A tryptophan, its broad indole ring carried on a loop, is the most distinctive residue of this site on the ricin B-type lectin domain of human lymphocyte antigen 75. The binder is a 65-residue miniprotein with two helices. All structures here are models, and computation, not experiment, decides whether a substitution strengthens binding, weakens it or leaves it alone.

Target sequence: NDPFTIVHGNTGKCIKPVYGWIVADDCDETEDKLWKWVSQHRLFHLHSQKCLGLDITKSVNELRMFSCDSSAMLWWKCEHHSLYGAARYRLALKDGHGTAISNASDVWKKGGSEESLCDQPYHE

Starting binder: LPGGSESEYNPILVRLVPELKRLQAQLAEAKKSGADPSVIESLERQIEEKKKEVIRVAPLQMRAN

Modelled complex:
Amino acid sequence: NDPFTIVHGNTGKCIKPVYGWIVADDCDETEDKLWKWVSQHRLFHLHSQKCLGLDITKSVNELRMFSCDSSAMLWWKCEHHSLYGAARYRLALKDGHGTAISNASDVWKKGGSEESLCDQPYHE
Amino acid sequence: LPGGSESEYNPILVRLVPELKRLQAQLAEAKKSGADPSVIESLERQIEEKKKEVIRVAPLQMRAN
Repeated sequence: NDPFTIVHGNTGKCIKPVYGWIVADDCDETEDKLWKWVSQHRLFHLHSQKCLGLDITKSVNELRMFSCDSSAMLWWKCEHHSLYGAARYRLALKDGHGTAISNASDVWKKGGSEESLCDQPYHE
Repeated sequence: LPGGSESEYNPILVRLVPELKRLQAQLAEAKKSGADPSVIESLERQIEEKKKEVIRVAPLQMRAN
């Protein structure tokens, strides 16, 4: 379960958190761009030690970093290059910032590997 | 992966989230059109109650029915 970058296939950029919000940046394997799948379908960010979350209680969904034990919606499932969160909203980039919307066509890849991002250790 | 309930959407969230978004849209329209303050207050209460329902079920991780 090696750490990986999460690459936005449409732009070739990698996501990282900045002040708890998700932005796109040039790809490299610095710790601020490294993630791991961990139990209960969470995406864990190595440098911040936090998990990617989607707050669906706002009129516009908010993609943010949360404590991995928080009550925030931390569940993610990868299917066919799409990343789905709570209520099946799909991860997307809009103007260089991460969000999640119901009909996103964004493609997501694991960086530096032929393995699919969808090869989750706990997907069975 | 065959039939695991852990891989399915939480059916309560699938119902509740559209209801919440509809109320939020109604509130936005009411504010834009200058609706009576009692209408706005009622929508705000309904939204707050719906948010509590969503938050209560969200930690279930899209899994146990």

On the binder's first helix, Tyr9 meets target Arg88, Val17 lies against a nonpolar patch, and Leu20, Lys21 and Gln24 engage the target loop from Ile56 to Asn61. On the second, Lys51, Val54 and Ile55 rest on that same loop, while Ala58 and Met62 reach target Met73 and Trp75. Each trial modifies the reference, the best design so far, which is initially this starting binder.

## Trial 1: Position 1

Binder Leu1, a loop residue with no lasting target contact, changes to Tyr. Predicted binding is about the same, and the reference stands. The tyrosine hydrogen-bonds to target Lys77, but the binder shifts and its Val17 leaves target Ile56 and Tyr89, so gains and losses may cancel.

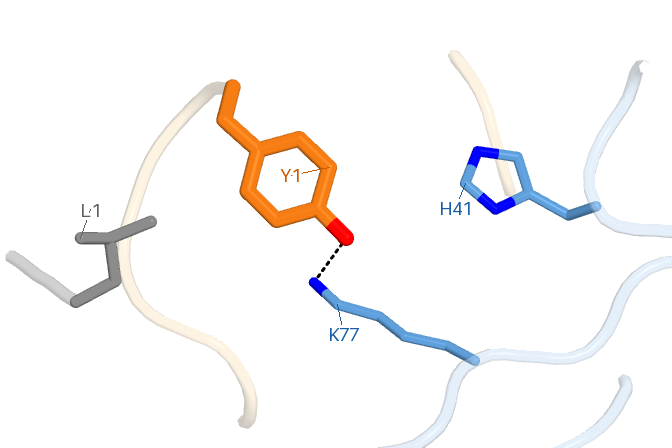
Leu1 to Tyr, with the old binder overlaid on the new pose, the old side chain gray, the new one orange and target His41 and Lys77 blue. Throughout, dashed lines are the polar contacts of just the one model drawn; the text follows the consensus of the predictions, so the two can differ.

## Trial 2: Position 17

Binder Val17, nestled against target Ile56, Ala87 and Tyr89, becomes Ile. The variant is predicted to bind worse and is dropped. It cannot be placed reliably on the target; perhaps the extra methyl group crowds a close fit.

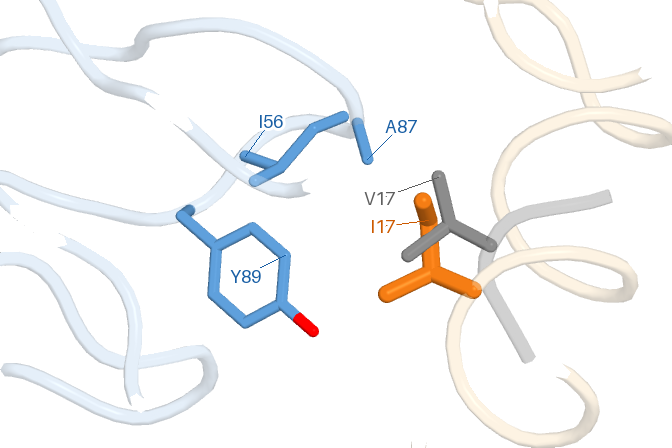
Val17 to Ile, with target Ile56, Ala87 and Tyr89.

## Trial 3: Positions 55, 59 and 62

The second helix takes Ile55 to Ser, Pro59 to Thr and Met62 to Ile. Ile55 rests on target Thr57 and Met62 on Trp75, while Pro59 has no regular partner. The prediction hardly moves, and none is kept. All three new side chains merely graze the target, but the shifted binder gains contacts that may compensate, including its Glu6 against target Trp75.

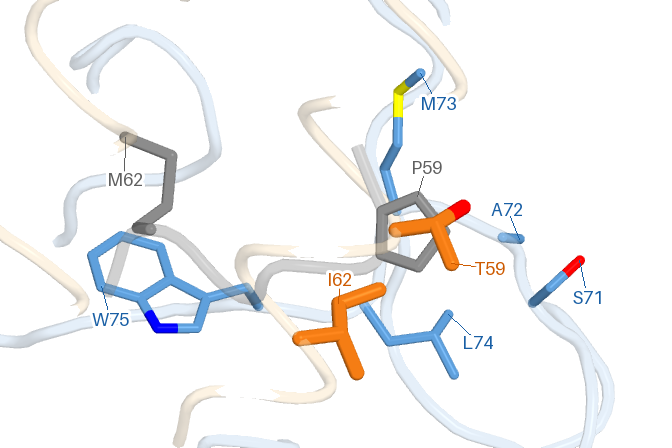
Met62 to Ile and Pro59 to Thr, with target Ser71 through Trp75.

## Trial 4: Positions 1 and 24

Binder Leu1 to Lys accompanies Gln24 to Glu. Leu1 is unengaged, whereas Gln24 hydrogen-bonds to the backbone of target Thr57 and touches Ser59. Predicted binding is worse, and the pair is discarded. No dependable pose emerges, but glutamate lacks the amide's hydrogen-bond donor, which the target backbone may need.

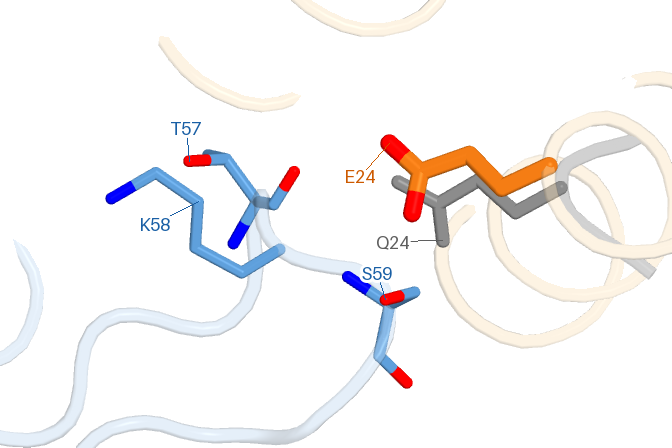
Gln24 to Glu, with target Thr57, Lys58 and Ser59.

## Trial 5: Positions 1, 61 and 62

The binder receives Leu1 to Lys, Gln61 to Trp and Met62 to Phe. Leu1 is free, Gln61 brushes target Gln40 and Trp75, and Met62 lies on Trp75. This design is expected to bind about equally well, so the reference holds. Lys1 stays free, while both new rings meet target Trp75 and residues around it. The binder shifts and its Val54 leaves target Ile56, suggesting that bulk at one end costs packing at the other.

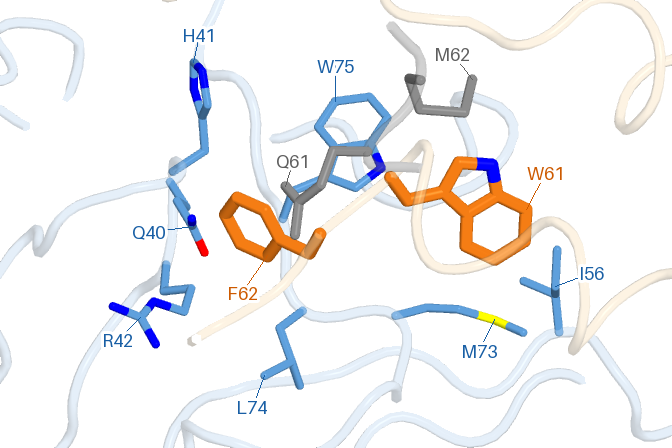
Met62 to Phe and Gln61 to Trp, with target residues including His41, Met73 and Trp75.

## Trial 6: Positions 51 and 54

Binder Lys51, against target Thr57, becomes Leu, and Val54, against target Ile56, becomes Met. The result is predicted to bind worse and is set aside. With no trustworthy pose, contacts cannot explain the loss or assign it to either substitution.

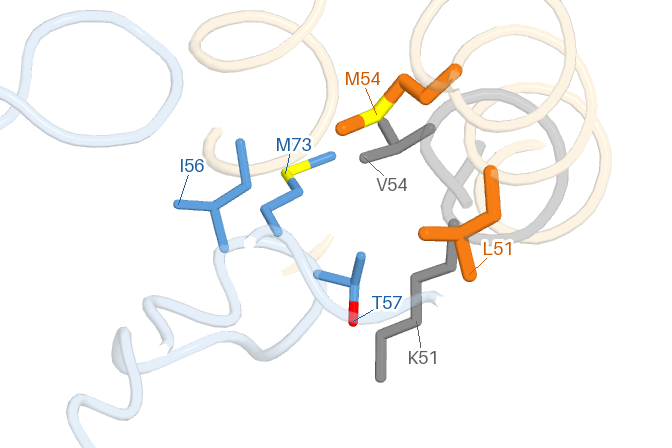
Val54 to Met and Lys51 to Leu, with target Ile56, Thr57 and Met73.

## Trial 7: Position 61

Binder Gln61, in glancing contact with target Gln40 and Trp75, changes to Met. Modelled binding is essentially unchanged, and Gln stays. Methionine settles on target Ala86 and Ala87, but the accompanying shift parts binder Val17 from target Ile56 and binder Ala58 from target Met73, plausibly an even trade.

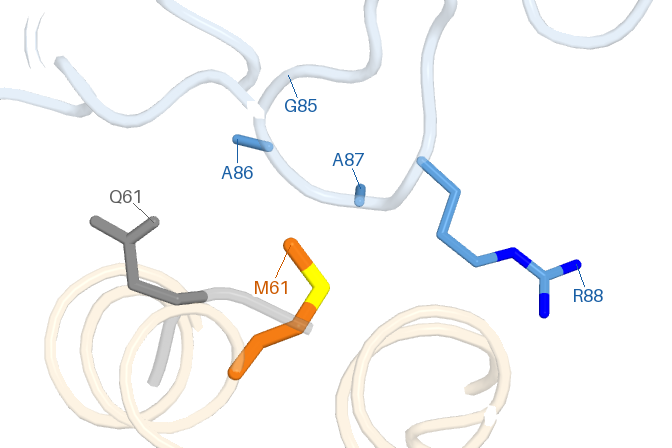
Gln61 to Met, with target Gly85 through Arg88.

## Trial 8: Positions 7 and 21

Binder Ser7 to Gln is paired with Lys21 to Glu. Ser7 has no stable contact; Lys21 hydrogen-bonds to target Asn61 and the backbone of Ile56 and Lys58. Worse binding is predicted, and neither is retained. The pose is uncertain, but a carboxylate could not replace lysine as a donor to backbone carbonyls, making position 21 the likelier cause.

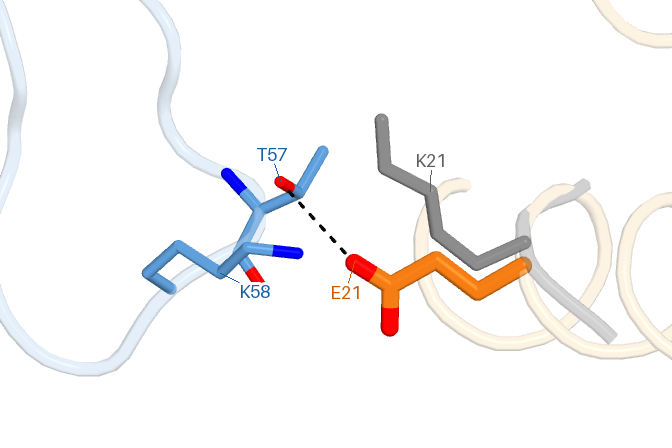
Lys21 to Glu, with target Thr57 and Lys58.

## Trial 9: Positions 6 and 24

Binder Glu6, which skims target His41 and Trp75, becomes Ile, and Gln24, bonded to the target's Thr57 backbone, becomes Glu. The design is predicted to bind worse, finds no reliable pose and is dropped. Glu24 has now fared poorly with different companions, which implicates it without isolating it.

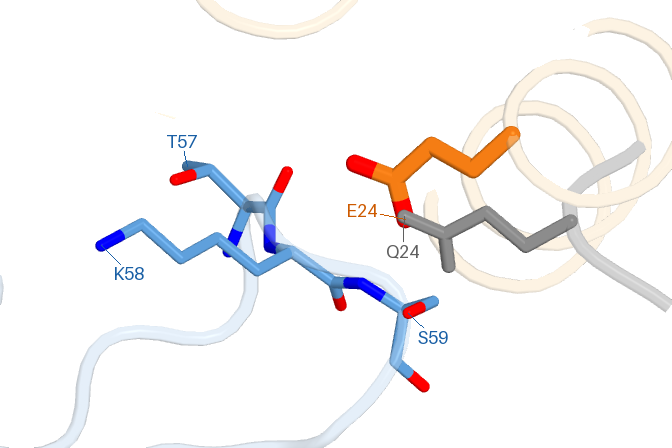
Gln24 to Glu, beside target Thr57, Lys58 and Ser59.

## Trial 10: Position 24

Binder Gln24, the partner of target Thr57 and Ser59, changes to His. This variant is predicted to bind better and becomes the reference. In a shifted pose, histidine keeps the bond to the Thr57 backbone and lies against target Lys58 as well as Ser59. Its ring probably helps by combining a donor with a flat packing surface.

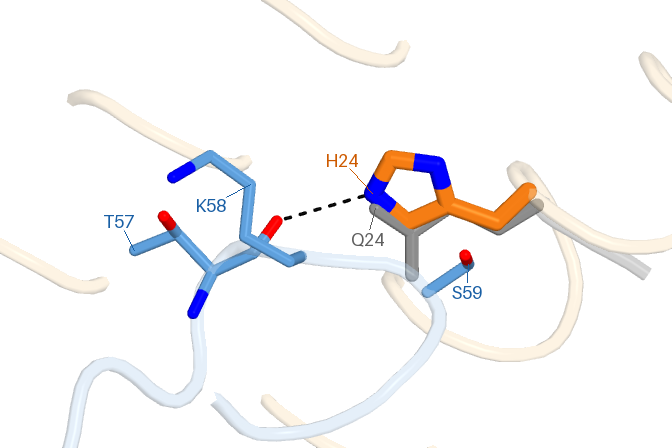
Gln24 to His, with target Thr57, Lys58 and Ser59.

## Trial 11: Positions 55 and 59

Binder Ile55, resting on target Thr57, becomes Glu, and the unengaged Pro59 becomes Asp. Better binding is predicted, and both enter the reference. The acids touch the target only lightly, but elsewhere binder Asn10 gains a bond to the backbone of target Ala87, and binder Leu13 meets target Ala86. The benefit may be indirect. Removing a helical proline seems insufficient by itself, since trial 3 also did so.

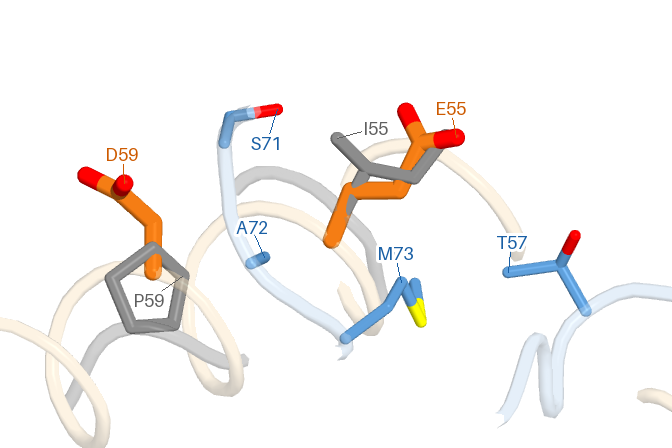
Ile55 to Glu and Pro59 to Asp, with target Thr57, Ser71, Ala72 and Met73.

## Trial 12: Positions 14, 15 and 61

The binder takes Val14 to Ile, Arg15 to Lys and Gln61 to Glu. In the reference, Val14 touches target Ala87, Arg15 is free and Gln61 leans on target Trp75. The combination is predicted to bind better and is carried forward whole. The pose shifts, leaving Ile14 and Lys15 without steady partners, while Glu61 hydrogen-bonds to the backbone of target Ala87. A carboxylate suits a backbone NH, although that bond cannot be given sole credit.

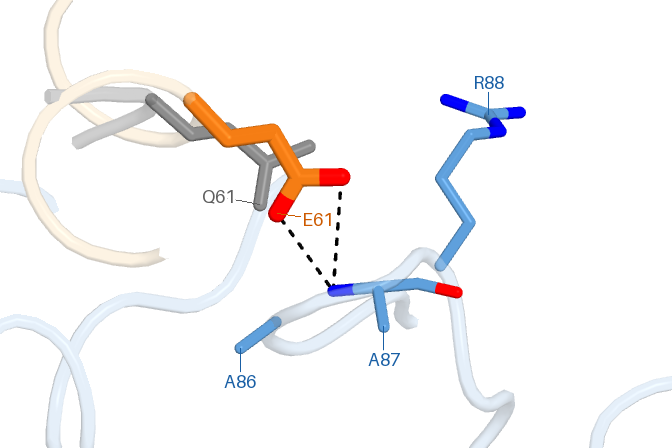
Gln61 to Glu, with target Ala86, Ala87 and Arg88.

## Trial 13: Position 10

Binder Asn10, now only brushing target Ala87 and Arg88, changes to Tyr. Predicted binding stays level, and Asn remains. The ring covers both target residues, but binder Glu61 loses its bond to Ala87, possibly offsetting the gain.

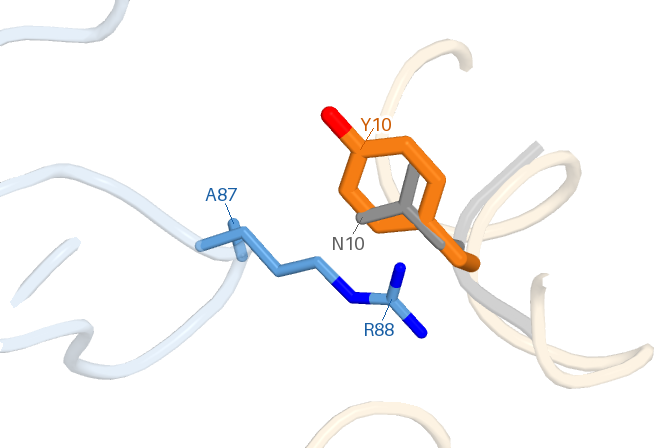
Asn10 to Tyr, with target Ala87 and Arg88.

## Trial 14: Position 59

Binder Asp59, which now sits against target Ala72, becomes Tyr. The substitution is predicted to worsen binding and is not kept. Tyrosine scarcely reaches target Trp75, and binder Met62 also loses Ala72. The large ring may keep this end of the helix from seating there.

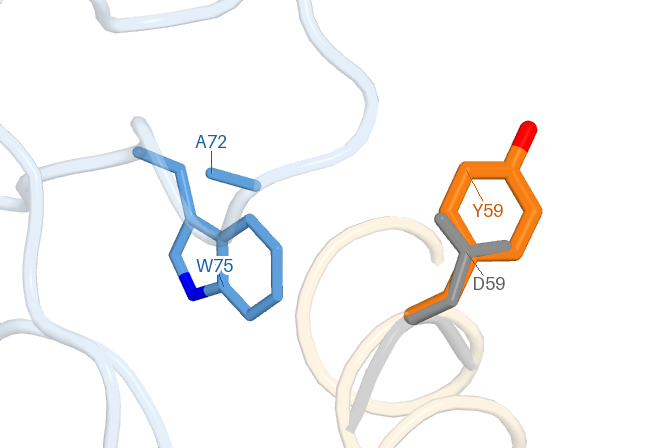
Asp59 to Tyr, with target Ala72 and Trp75.

## Trial 15: Positions 20, 62 and 65

Binder Leu20 to Gln, Met62 to Phe and Asn65 to Tyr come together. Leu20 rests on target Thr57, Met62 fits among target Ala72, Trp75, Lys77, Gly85 and Ala86, and Asn65 grazes Lys77. The design is predicted to bind far worse, and the reference stands. Gln20 and Tyr65 both form hydrogen bonds, yet Phe62 moves toward target Gln40 and His41, and binder Lys21 loses its bonds to the target loop. The new bonds apparently cannot repay those disruptions.

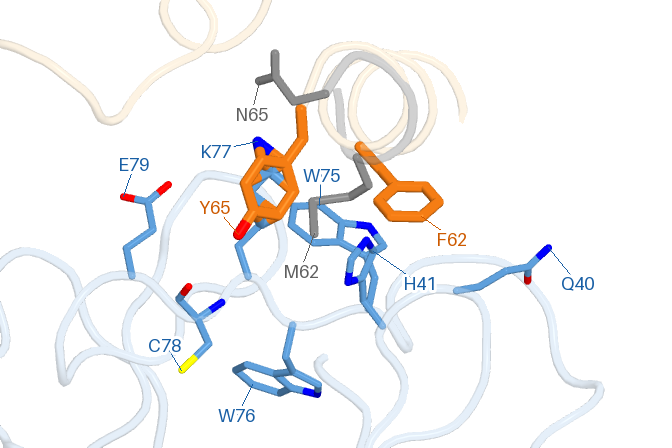
Met62 to Phe and Asn65 to Tyr, with target residues including Gln40, His41, Trp75 and Lys77.

## Trial 16: Positions 1 and 21

The free binder Leu1 becomes Lys, and Lys21, bonded to target Ile56, Lys58 and Asn61, becomes Asn. Predicted binding is far worse, with no credible pose, and both are discarded. Lys1 was tolerated in trial 5, so suspicion falls on Asn21, which is uncharged and probably too short to reach the same acceptors.

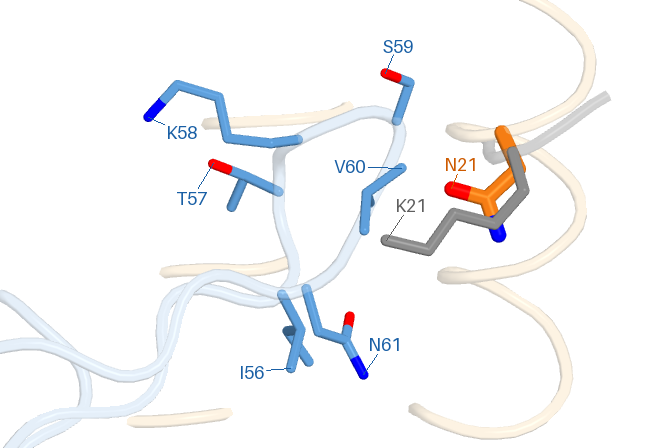
Lys21 to Asn, with target Ile56 through Asn61.

## Trial 17: Positions 20, 61 and 65

The binder receives Leu20 to His, Glu61 to Asp and Asn65 to Arg. The old residues respectively touch target Thr57, bond to the Ala87 backbone and skim Lys77. This variant is expected to bind far worse and is dropped. His20 bonds to the Thr57 backbone, while Asp61 and Arg65 turn to target Trp75. In the shifted pose binder His24 loses its own bond to Thr57, so competition from His20 may contribute, as may the shorter reach of Asp61.

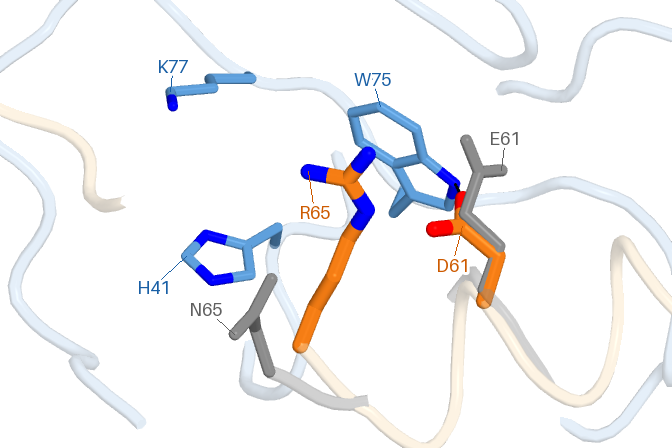
Glu61 to Asp and Asn65 to Arg, with target His41, Trp75 and Lys77.

## Trial 18: Position 24

Binder His24, bonded to the target's Thr57 backbone and lying against Lys58 and Ser59, changes to Thr. Far worse binding is predicted, so His stays. No reliable pose is found. Threonine can donate a hydrogen bond, but its short, branched side chain probably cannot span the gap.

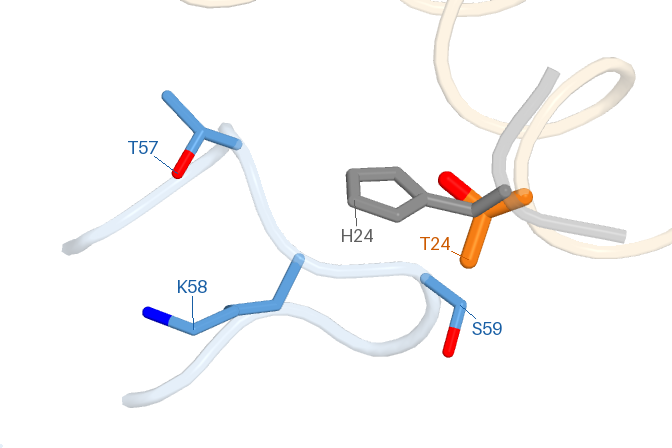
His24 to Thr, with target Thr57, Lys58 and Ser59.

## What the predictions favor

The best design is that of trial 12, carrying Val14 to Ile, Arg15 to Lys, Gln24 to His, Ile55 to Glu, Pro59 to Asp and Gln61 to Glu. It is predicted to bind far better than the start, with moderate confidence in the modelled interface.

Final binder: LPGGSESEYNPILIKLVPELKRLHAQLAEAKKSGADPSVIESLERQIEEKKKEVERVADLEMRAN

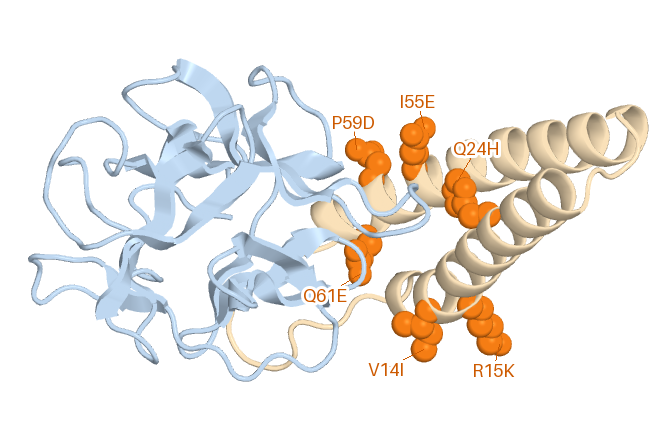
The final complex, with the target pale blue, the binder pale orange and side chains that differ from the start as orange spheres.

At the target loop from Ile56 to Asn61, the predictions favor hydrogen-bond donors with enough reach: lysine at binder position 21 and histidine at 24, the only substitution to improve the prediction on its own. Binder Leu20, Lys51, Val54 and Glu55 pack around target Ile56 and Thr57. Around target Trp75 and Ala87, the favored binder residues are a flexible methionine at 62, a glutamate at 61 to accept a backbone hydrogen bond, a compact aspartate at 59 and a nonpolar leucine at 13.

The predictions argue against acidic or short side chains at 21 and 24, isoleucine at 17 and tyrosine at 59. Polar residues at 20 and the pairing of Leu51 with Met54 are also suspect, though seen only in combinations. Added aromatic bulk brings no predicted gain when its new contacts displace existing ones.